Side-chain recognition between a minibinder and a DUF6508 domain

The target was a DUF6508 domain-containing protein from Evansella.

Target sequence: MKNIKEVISYLKYFEDEYRTFYHWDPHERSSEGNIKLSYPKYDDRLNCFINAIYKSGLLMDDYAAHYKGGFTGLTPEKISAADIKELRGMLTFIIRAERFSEGSWAHAAKDKLFYYILKRLNELYKKKK

Starting binder: MSAFARFLRRIRAQLPPEDAAEFSLHEPYALEQQNPGSMYRYIRKQKDPDIRQRLLDVWREYQ

Predicted structure:
């Protein structure tokens, strides 16, 4: 596990309730079956955060063994009570969700999910001492 | 069973076991309702060309 302090440093970024995390980018569109598709263009800092997460070792291949609650289970109460394995499972679930629905990272940021996860991570990191 | 639910079952049936389990974990029925087109983009991003083509065939039949 490395660069945890860098990941936690994003708390201030996610705390800002007026921040825009993405916009839909019409740069590339795919039309099949009359469906017009667009892709999110994420804020550069959000992309940096995601890269920091990938490099941190926080993600886990077996995340389903530690968290099965979906998005509906990601409440402030559940996140604030998570141990490190469950918290990593929650984080991995969110990161993987982008593969199934593009824009998931920005919605998680807007709903404060990354904020609550980082807040809890910081608490657990401090207690490790 | 709705035609969309049958479509999702057909998609799942083409996936390797680990991918099928993850597919179910992310509740694709709800995700497509919230973000139309997400299943098409999921299909297009499959790295295995044989799996990708089988999924595209399922998608076209659903259309």
């Amino acid at each position: 596990m490395k660069n945890i302090k860098e990941v936690i440093s994003y708390l201030k970024y996610f705390e800002d309730e007026y921040r825009t995390f993405y916009h839909w980018d019409p740069h590339e569109r795919s039309s099949e079956g009359n469906i017009k598709l667009s892709y999110p263009k994420y804020d550069d800092r959000l992309n940096c955060f995601i890269n920091a997460i990938y490099k941190s070792g926080l993600l886990m291949d077996d995340y389903a063994a530690h968290y099965k609650g979906g998005f509906t289970g990601l409440t402030p109460e559940k996140i604030s009570a998570a141990d490190i394995k469950e918290l990593r499972g929650m984080l991995t679930f969110i990161i993987r969700a982008e593969r199934f629905s593009e824009g998931s990272w920005a919605h998680a940021a807007k709903d404060k999910l990354f904020y609550y996860i980082l807040k809890r991570l910081n608490e657990l990191y401090k207690k490790k001492k | 069973m709705s035609a969309f639910a049958r479509f999702l079952r057909r998609i799942r049936a083409q996936l390797p076991p680990e991918d099928a389990a993850e597919f179910s974990l992310h509740e694709p029925y709800a995700l497509e309702q919230q973000n139309p087109g997400s299943m098409y983009r999921y299909i297009r991003k499959q790295k295995d060309p044989d799996i990708r083509q089988r999924l595209l065939d399922v998608w076209r039949e659903y259309q």

Every structure and binding outcome here was computed rather than measured.

Trial 1 made the edit E22->Y in the binder's second helix. The glutamate had formed a salt bridge with target R96, hydrogen-bonded to Y63 and rested against F100. In silico, the variant's affinity fell far below that of the starting baseline. No reliable bound arrangement emerged. A bulky, neutral ring probably could not replace a carboxylate paired with arginine, and E22 stayed.

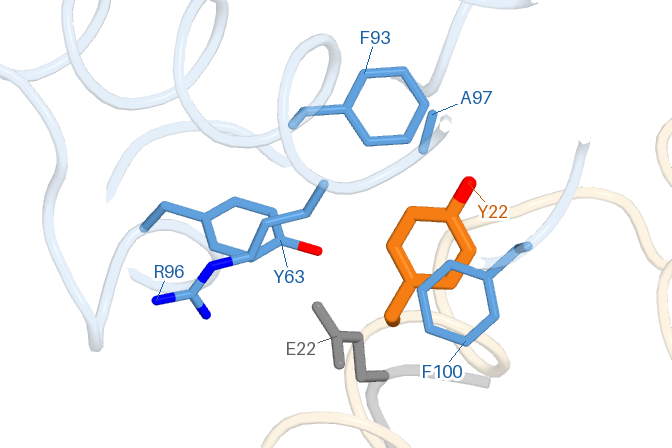
E22->Y near target Y63, R96 and F100, with the old side chain gray, the new one orange and target residues blue. Each close-up shows one of several predicted models, with close polar atoms joined by dashes; the discussion ignores those that don't recur across predictions.

Trial 2 tested H26->Y, one turn along. The histidine had donated or accepted a hydrogen bond at target Y63 and lain among F93, R96, A97 and F100. With this edit, the predicted interaction was greatly reinforced. Tyrosine kept those partners and added a hydrogen bond to the F93 backbone, while binder Y29 engaged target F71, S101 and S104 and binder L25 lost some packing. The longer ring may have seated this version of the helix more favorably. The variant became the baseline.

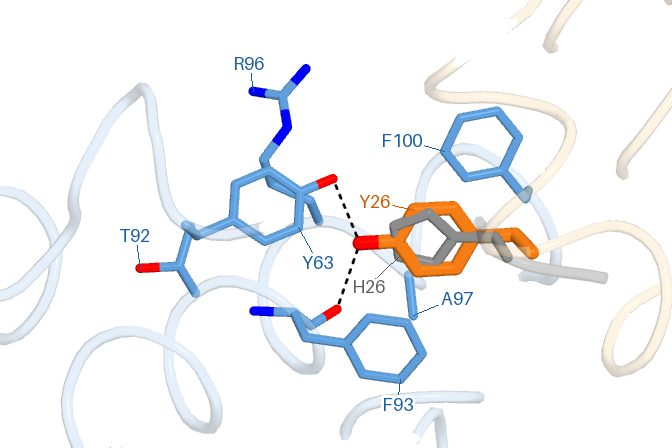
H26->Y among target Y63, F93, R96, A97 and F100.

Trial 3 introduced S38->M in the third helix, where serine had touched target S101 and E102 and hydrogen-bonded to the E102 backbone. The variant's modelled hold on the target was much weaker. Methionine still met both residues but lost the hydrogen bond. That link to the target's loop was probably worth more than added hydrophobic surface, and serine was retained.

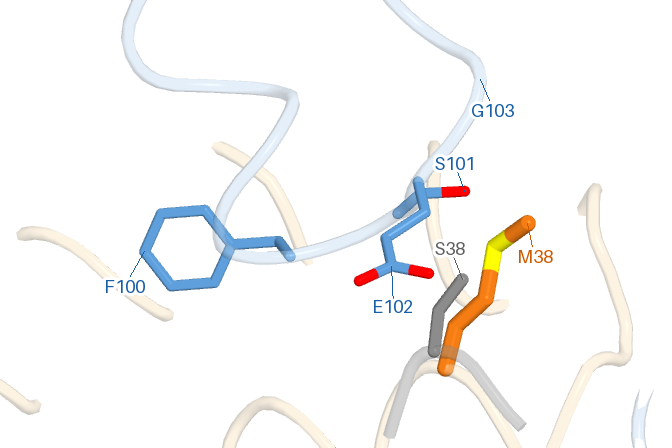
S38->M beside target S101 and E102.

Trial 4 made E22->N. In this baseline, the glutamate had paired with both R96 and R99 of the target, besides contacting Y63 and F100. Carrying asparagine, the binder was expected to attach far less firmly, and it could not be placed on the target with confidence. Since a small amide fared as poorly as a large ring, the position seemed to need glutamate's charge, perhaps along with its reach. The edit was dropped.

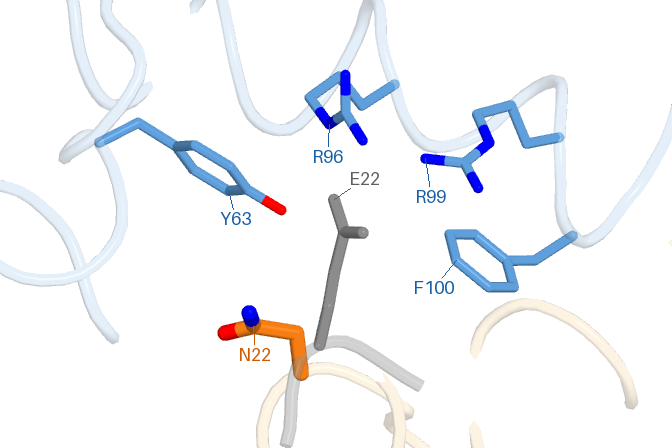
E22->N near target Y63, R96 and R99, with the variant laid onto the earlier design's pose.

Trial 5 tested L25->V, shortening a second-helix residue that had leaned on target Y63. Against the target, the valine form was predicted to perform on a par with the baseline. It touched F93 instead, apparently exchanging one hydrophobic contact for another of similar value. Leucine remained.

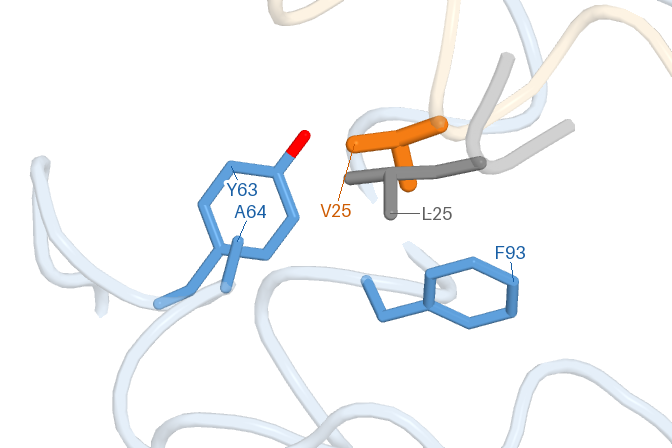
L25->V near target Y63, A64 and F93.

Trial 6 removed a third-helix hydroxyl with Y40->F. The tyrosine had hydrogen-bonded to target E32 and pressed against L37. The variant's computed affinity was about level with the baseline's. Phenylalanine made no lasting contact with the target, which suggested that the tyrosine's interactions contributed little. The edit was not adopted.

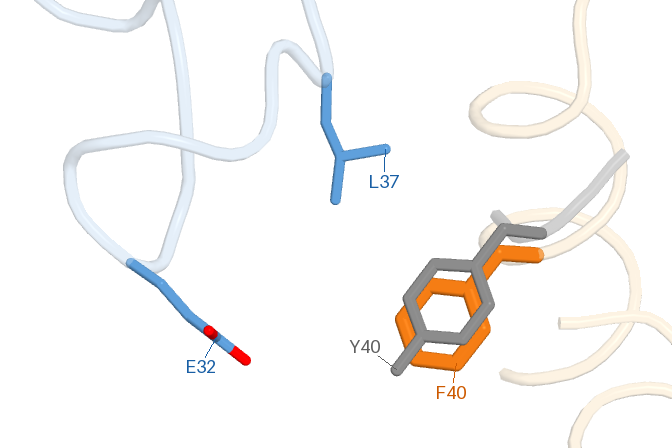
Y40->F near target E32 and L37.

Trial 7 made A30->I in the second helix, where alanine had only grazed target F100. The modelled interaction was reinforced. Isoleucine packed against the phenylalanine ring, probably filling space that a methyl group had left open and burying more nonpolar surface. This design, with Y26 and I30, became the baseline.

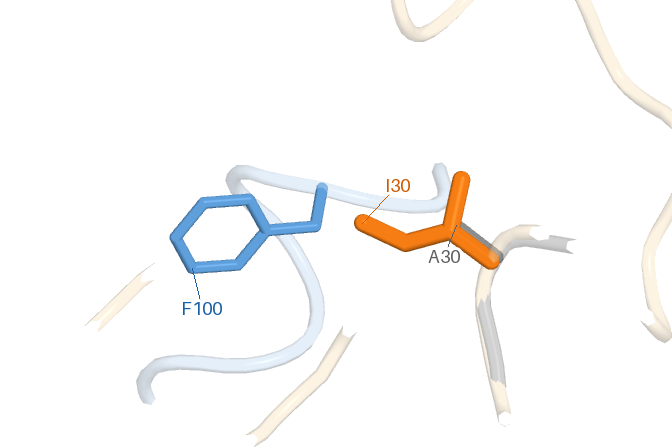
A30->I beside target F100.

Trial 8 tried S38->K. The serine had touched target S101 and hydrogen-bonded to the E102 backbone. In the lysine variant, the predicted hold was essentially unchanged. The backbone bond survived, a hydrogen bond to S101 appeared, and binder K45 formed a salt bridge with target E102. A long side chain could therefore fit, perhaps provided that the backbone link remained. The extra contacts brought no clear gain, so serine stayed.

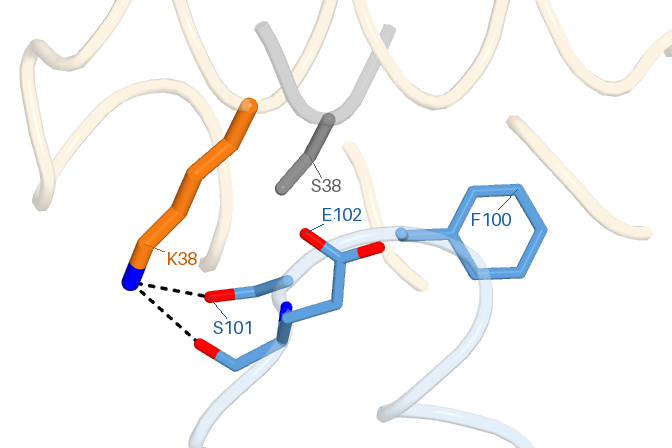
S38->K beside target F100, S101 and E102.

Trial 9 made Y26->H, restoring the original residue with I30 now present. Tyrosine had hydrogen-bonded to target Y63 and the F93 backbone while contacting F93, R96, A97 and F100. The edited binder was predicted to attach more firmly. Histidine kept all but the backbone bond, and binder L25 gained contacts with target A64, K68 and F93. Positions 26 and 30 both bordered F100, so the smaller ring may have fitted better once isoleucine occupied the neighboring space. The preferred residue thus depended on its surroundings, and H26 with I30 became the baseline.

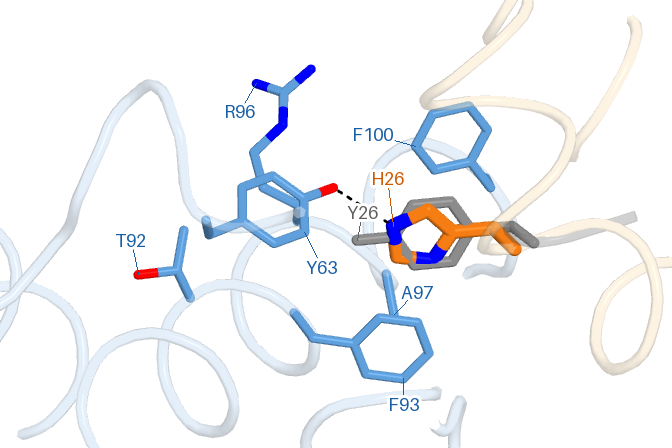
Y26->H among target Y63, F93, R96, A97 and F100.

Trial 10 introduced P36->E at the start of the third helix, where proline had made no persistent target contact. The glutamate form performed about as well as the baseline in the predictions. It also found no steady partner, so the new charge presumably had little to act on. Proline was kept.

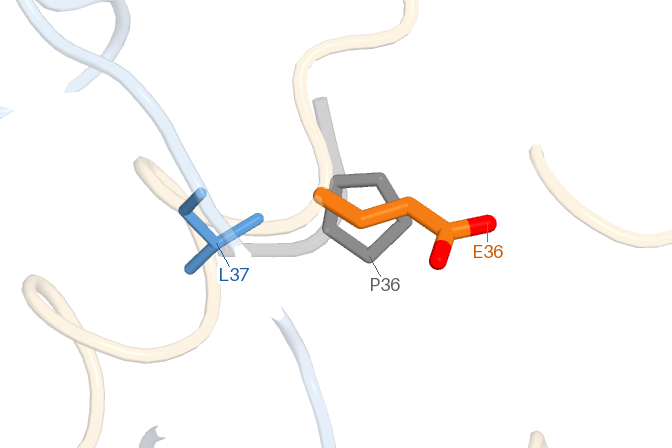
P36->E near target L37.

Trial 11 tested H26->V, replacing the ring that had hydrogen-bonded to target Y63 and nestled among F93, R96, A97 and F100. In silico, affinity declined relative to the baseline. Valine touched F71, F93 and F100 but lost Y63, R96 and A97. New salt bridges from binder D19 and E22 to target R99 did not compensate. Hydrophobic contact alone seemed a poor substitute for a ring that could also hydrogen-bond, and histidine stayed.

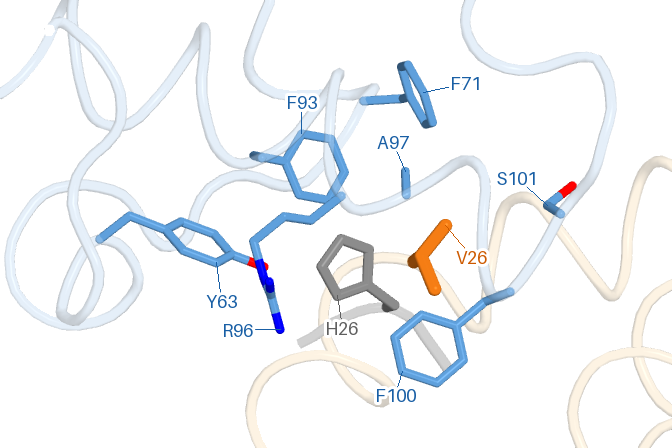
H26->V among target Y63, F71, F93 and F100.

Trial 12 added a methyl group with S38->T. Here serine had hydrogen-bonded to both the backbone and the side chain of target E102. The edit undermined the computed interaction. Threonine touched F100, S101 and E102 and kept the side-chain bond, but lost the one to the backbone, possibly because branching altered its orientation. As with methionine, losing that bond accompanied a poorer result. Serine was retained.

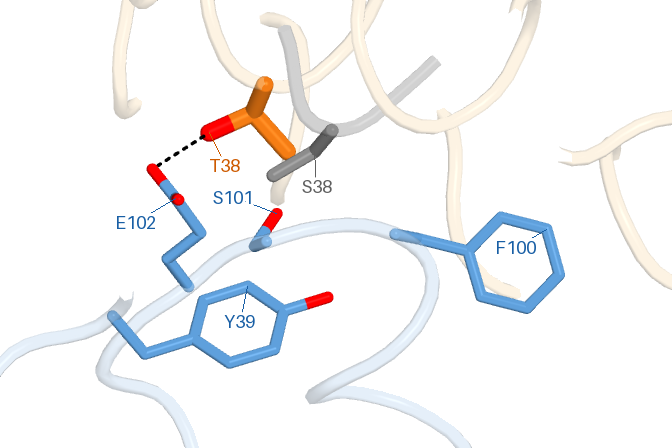
S38->T beside target F100, S101 and E102.

Trial 13 made H26->R at the histidine that contacted target Y63, F93, R96, A97 and F100. The variant's predicted hold was far weaker. Arginine hydrogen-bonded to Y63 and the F93 backbone, much as tyrosine had, though it lost A97. The contacts alone did not explain so large a drop. A flexible, positive side chain next to target R96 may have paid in repulsion and lost freedom of motion. The edit was discarded.

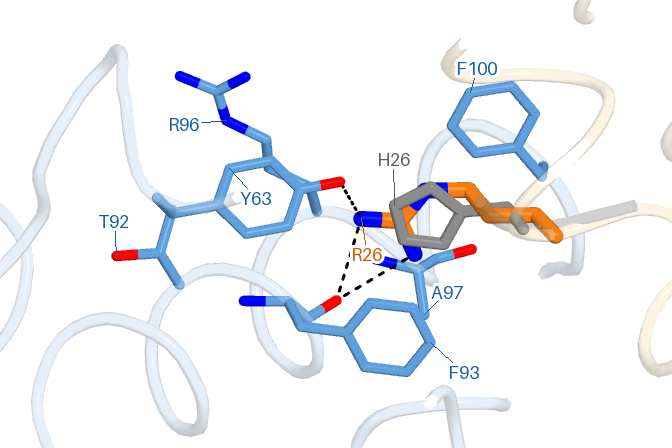
H26->R among target Y63, F93, R96 and F100.

Trial 14 tested I30->H, where isoleucine had rested on target F100. Carrying histidine, the binder was expected to attach much less firmly. The new residue had no stable contact with the target, and binder M39 also lost F100, while binder Y29 lost target H107. A polar ring apparently could not supply the nonpolar fit that isoleucine gave. I30 remained.

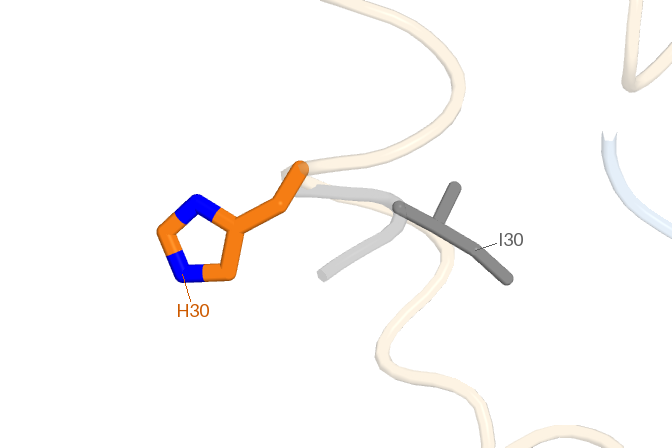
I30->H, with the old binder laid onto the new pose and no target residue close enough to be drawn.

Trial 15 introduced H26->T in place of the ring that bonded to target Y63 and lay against F93, R96, A97 and F100. The threonine form was predicted to perform worse than the baseline. It retained only F100, and binder M39 lost its own contact with that residue. Threonine was polar but, like valine, probably too short to span the site. Histidine was kept.

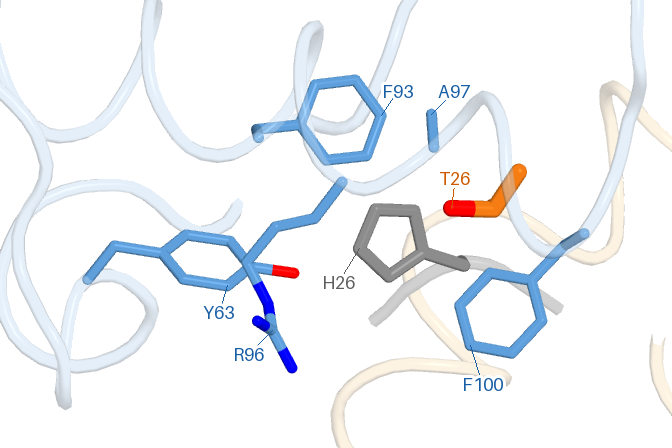
H26->T near target Y63, F93, R96 and F100.

Trial 16 made Y42->V in the third helix, where tyrosine had lain against target R99 and F100. Computed affinity dropped far below the baseline's. Valine reached F100 alone, and binder S38 lost its hydrogen bonds to target E102. The broad ring had probably both covered R99 and helped position the helix against the loop. The edit was not carried forward.

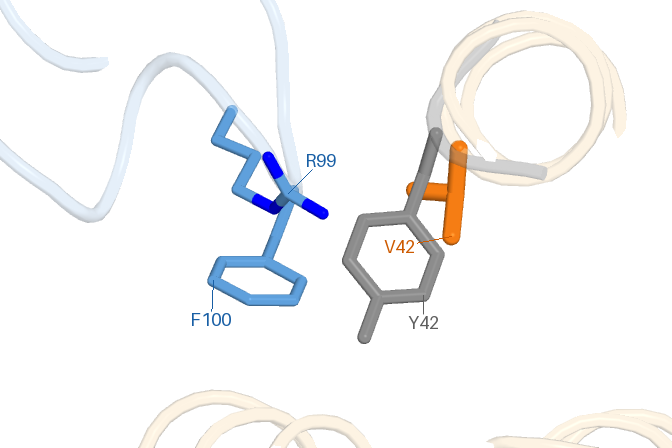
Y42->V beside target R99 and F100.

Trial 17 tried M39->F, at another third-helix residue that had packed against target F100. The modelled interaction was severely undermined. Phenylalanine merely brushed F100, and binder S38 again lost its hydrogen bonds to target E102. A rigid ring may have been unable to follow the contour that flexible methionine fitted. M39 stayed.

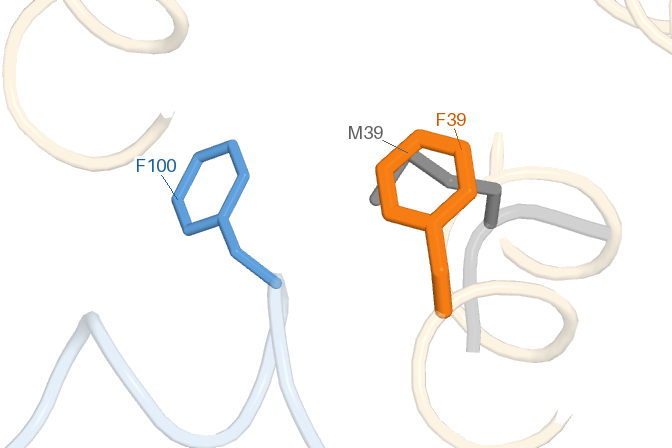
M39->F beside target F100.

Trial 18 tested Y42->F, removing the hydroxyl from the ring that contacted target R99 and F100. The variant's predicted hold was about the same as the baseline's. Phenylalanine preserved both contacts. Set beside the valine result, this suggested that the ring mattered and the hydroxyl was dispensable. Tyrosine was retained.

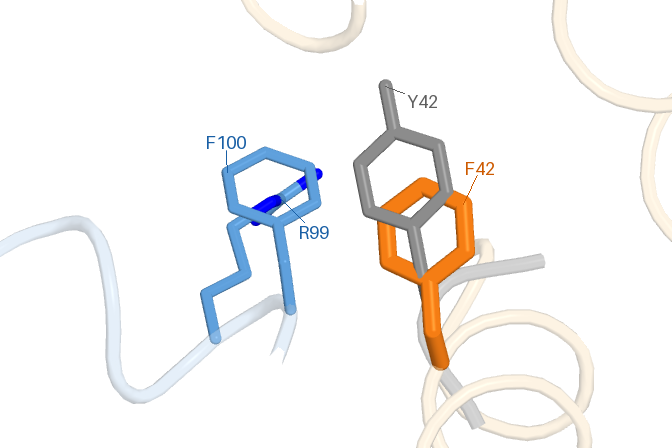
Y42->F beside target R99 and F100.

The best design overall came from trial 9. It differed from the start only by A30->I, yet its predicted binding was far better and its interface was modelled with confidence.

Final binder: MSAFARFLRRIRAQLPPEDAAEFSLHEPYILEQQNPGSMYRYIRKQKDPDIRQRLLDVWREYQ

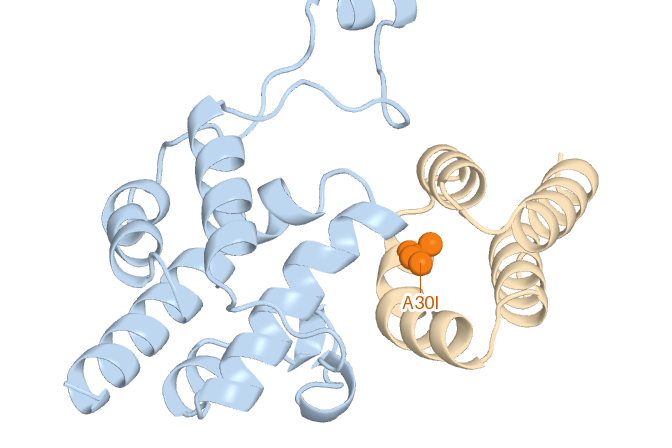
The final complex, with the target pale blue, the binder pale orange and the side chain that differs from the start as orange spheres.

The predictions favored a binder that enclosed target F100, using E22, F23, H26 and I30 from the second helix and M39 and Y42 from the third. Within that group, they favored branched, nonpolar isoleucine at 30, flexible methionine at 39 and an aromatic ring, tyrosine or phenylalanine, at 42. Position 26 called for a ring able to hydrogen-bond to target Y63: tyrosine when residue 30 was alanine, but histidine in the best combination, with isoleucine.

The favored polar anchors were binder E22, paired with target R96 and Y63, and binder S38, bonded to the backbone of target E102, with lysine a tolerated alternative at 38. Binder L25, Y29 and R41 completed the interface, and the edits tried at 25, 36 and 40 made little difference. The predictions argued against neutral replacements at 22, short or positively charged residues at 26, histidine at 30, methionine or threonine at 38, phenylalanine at 39 and loss of the ring at 42.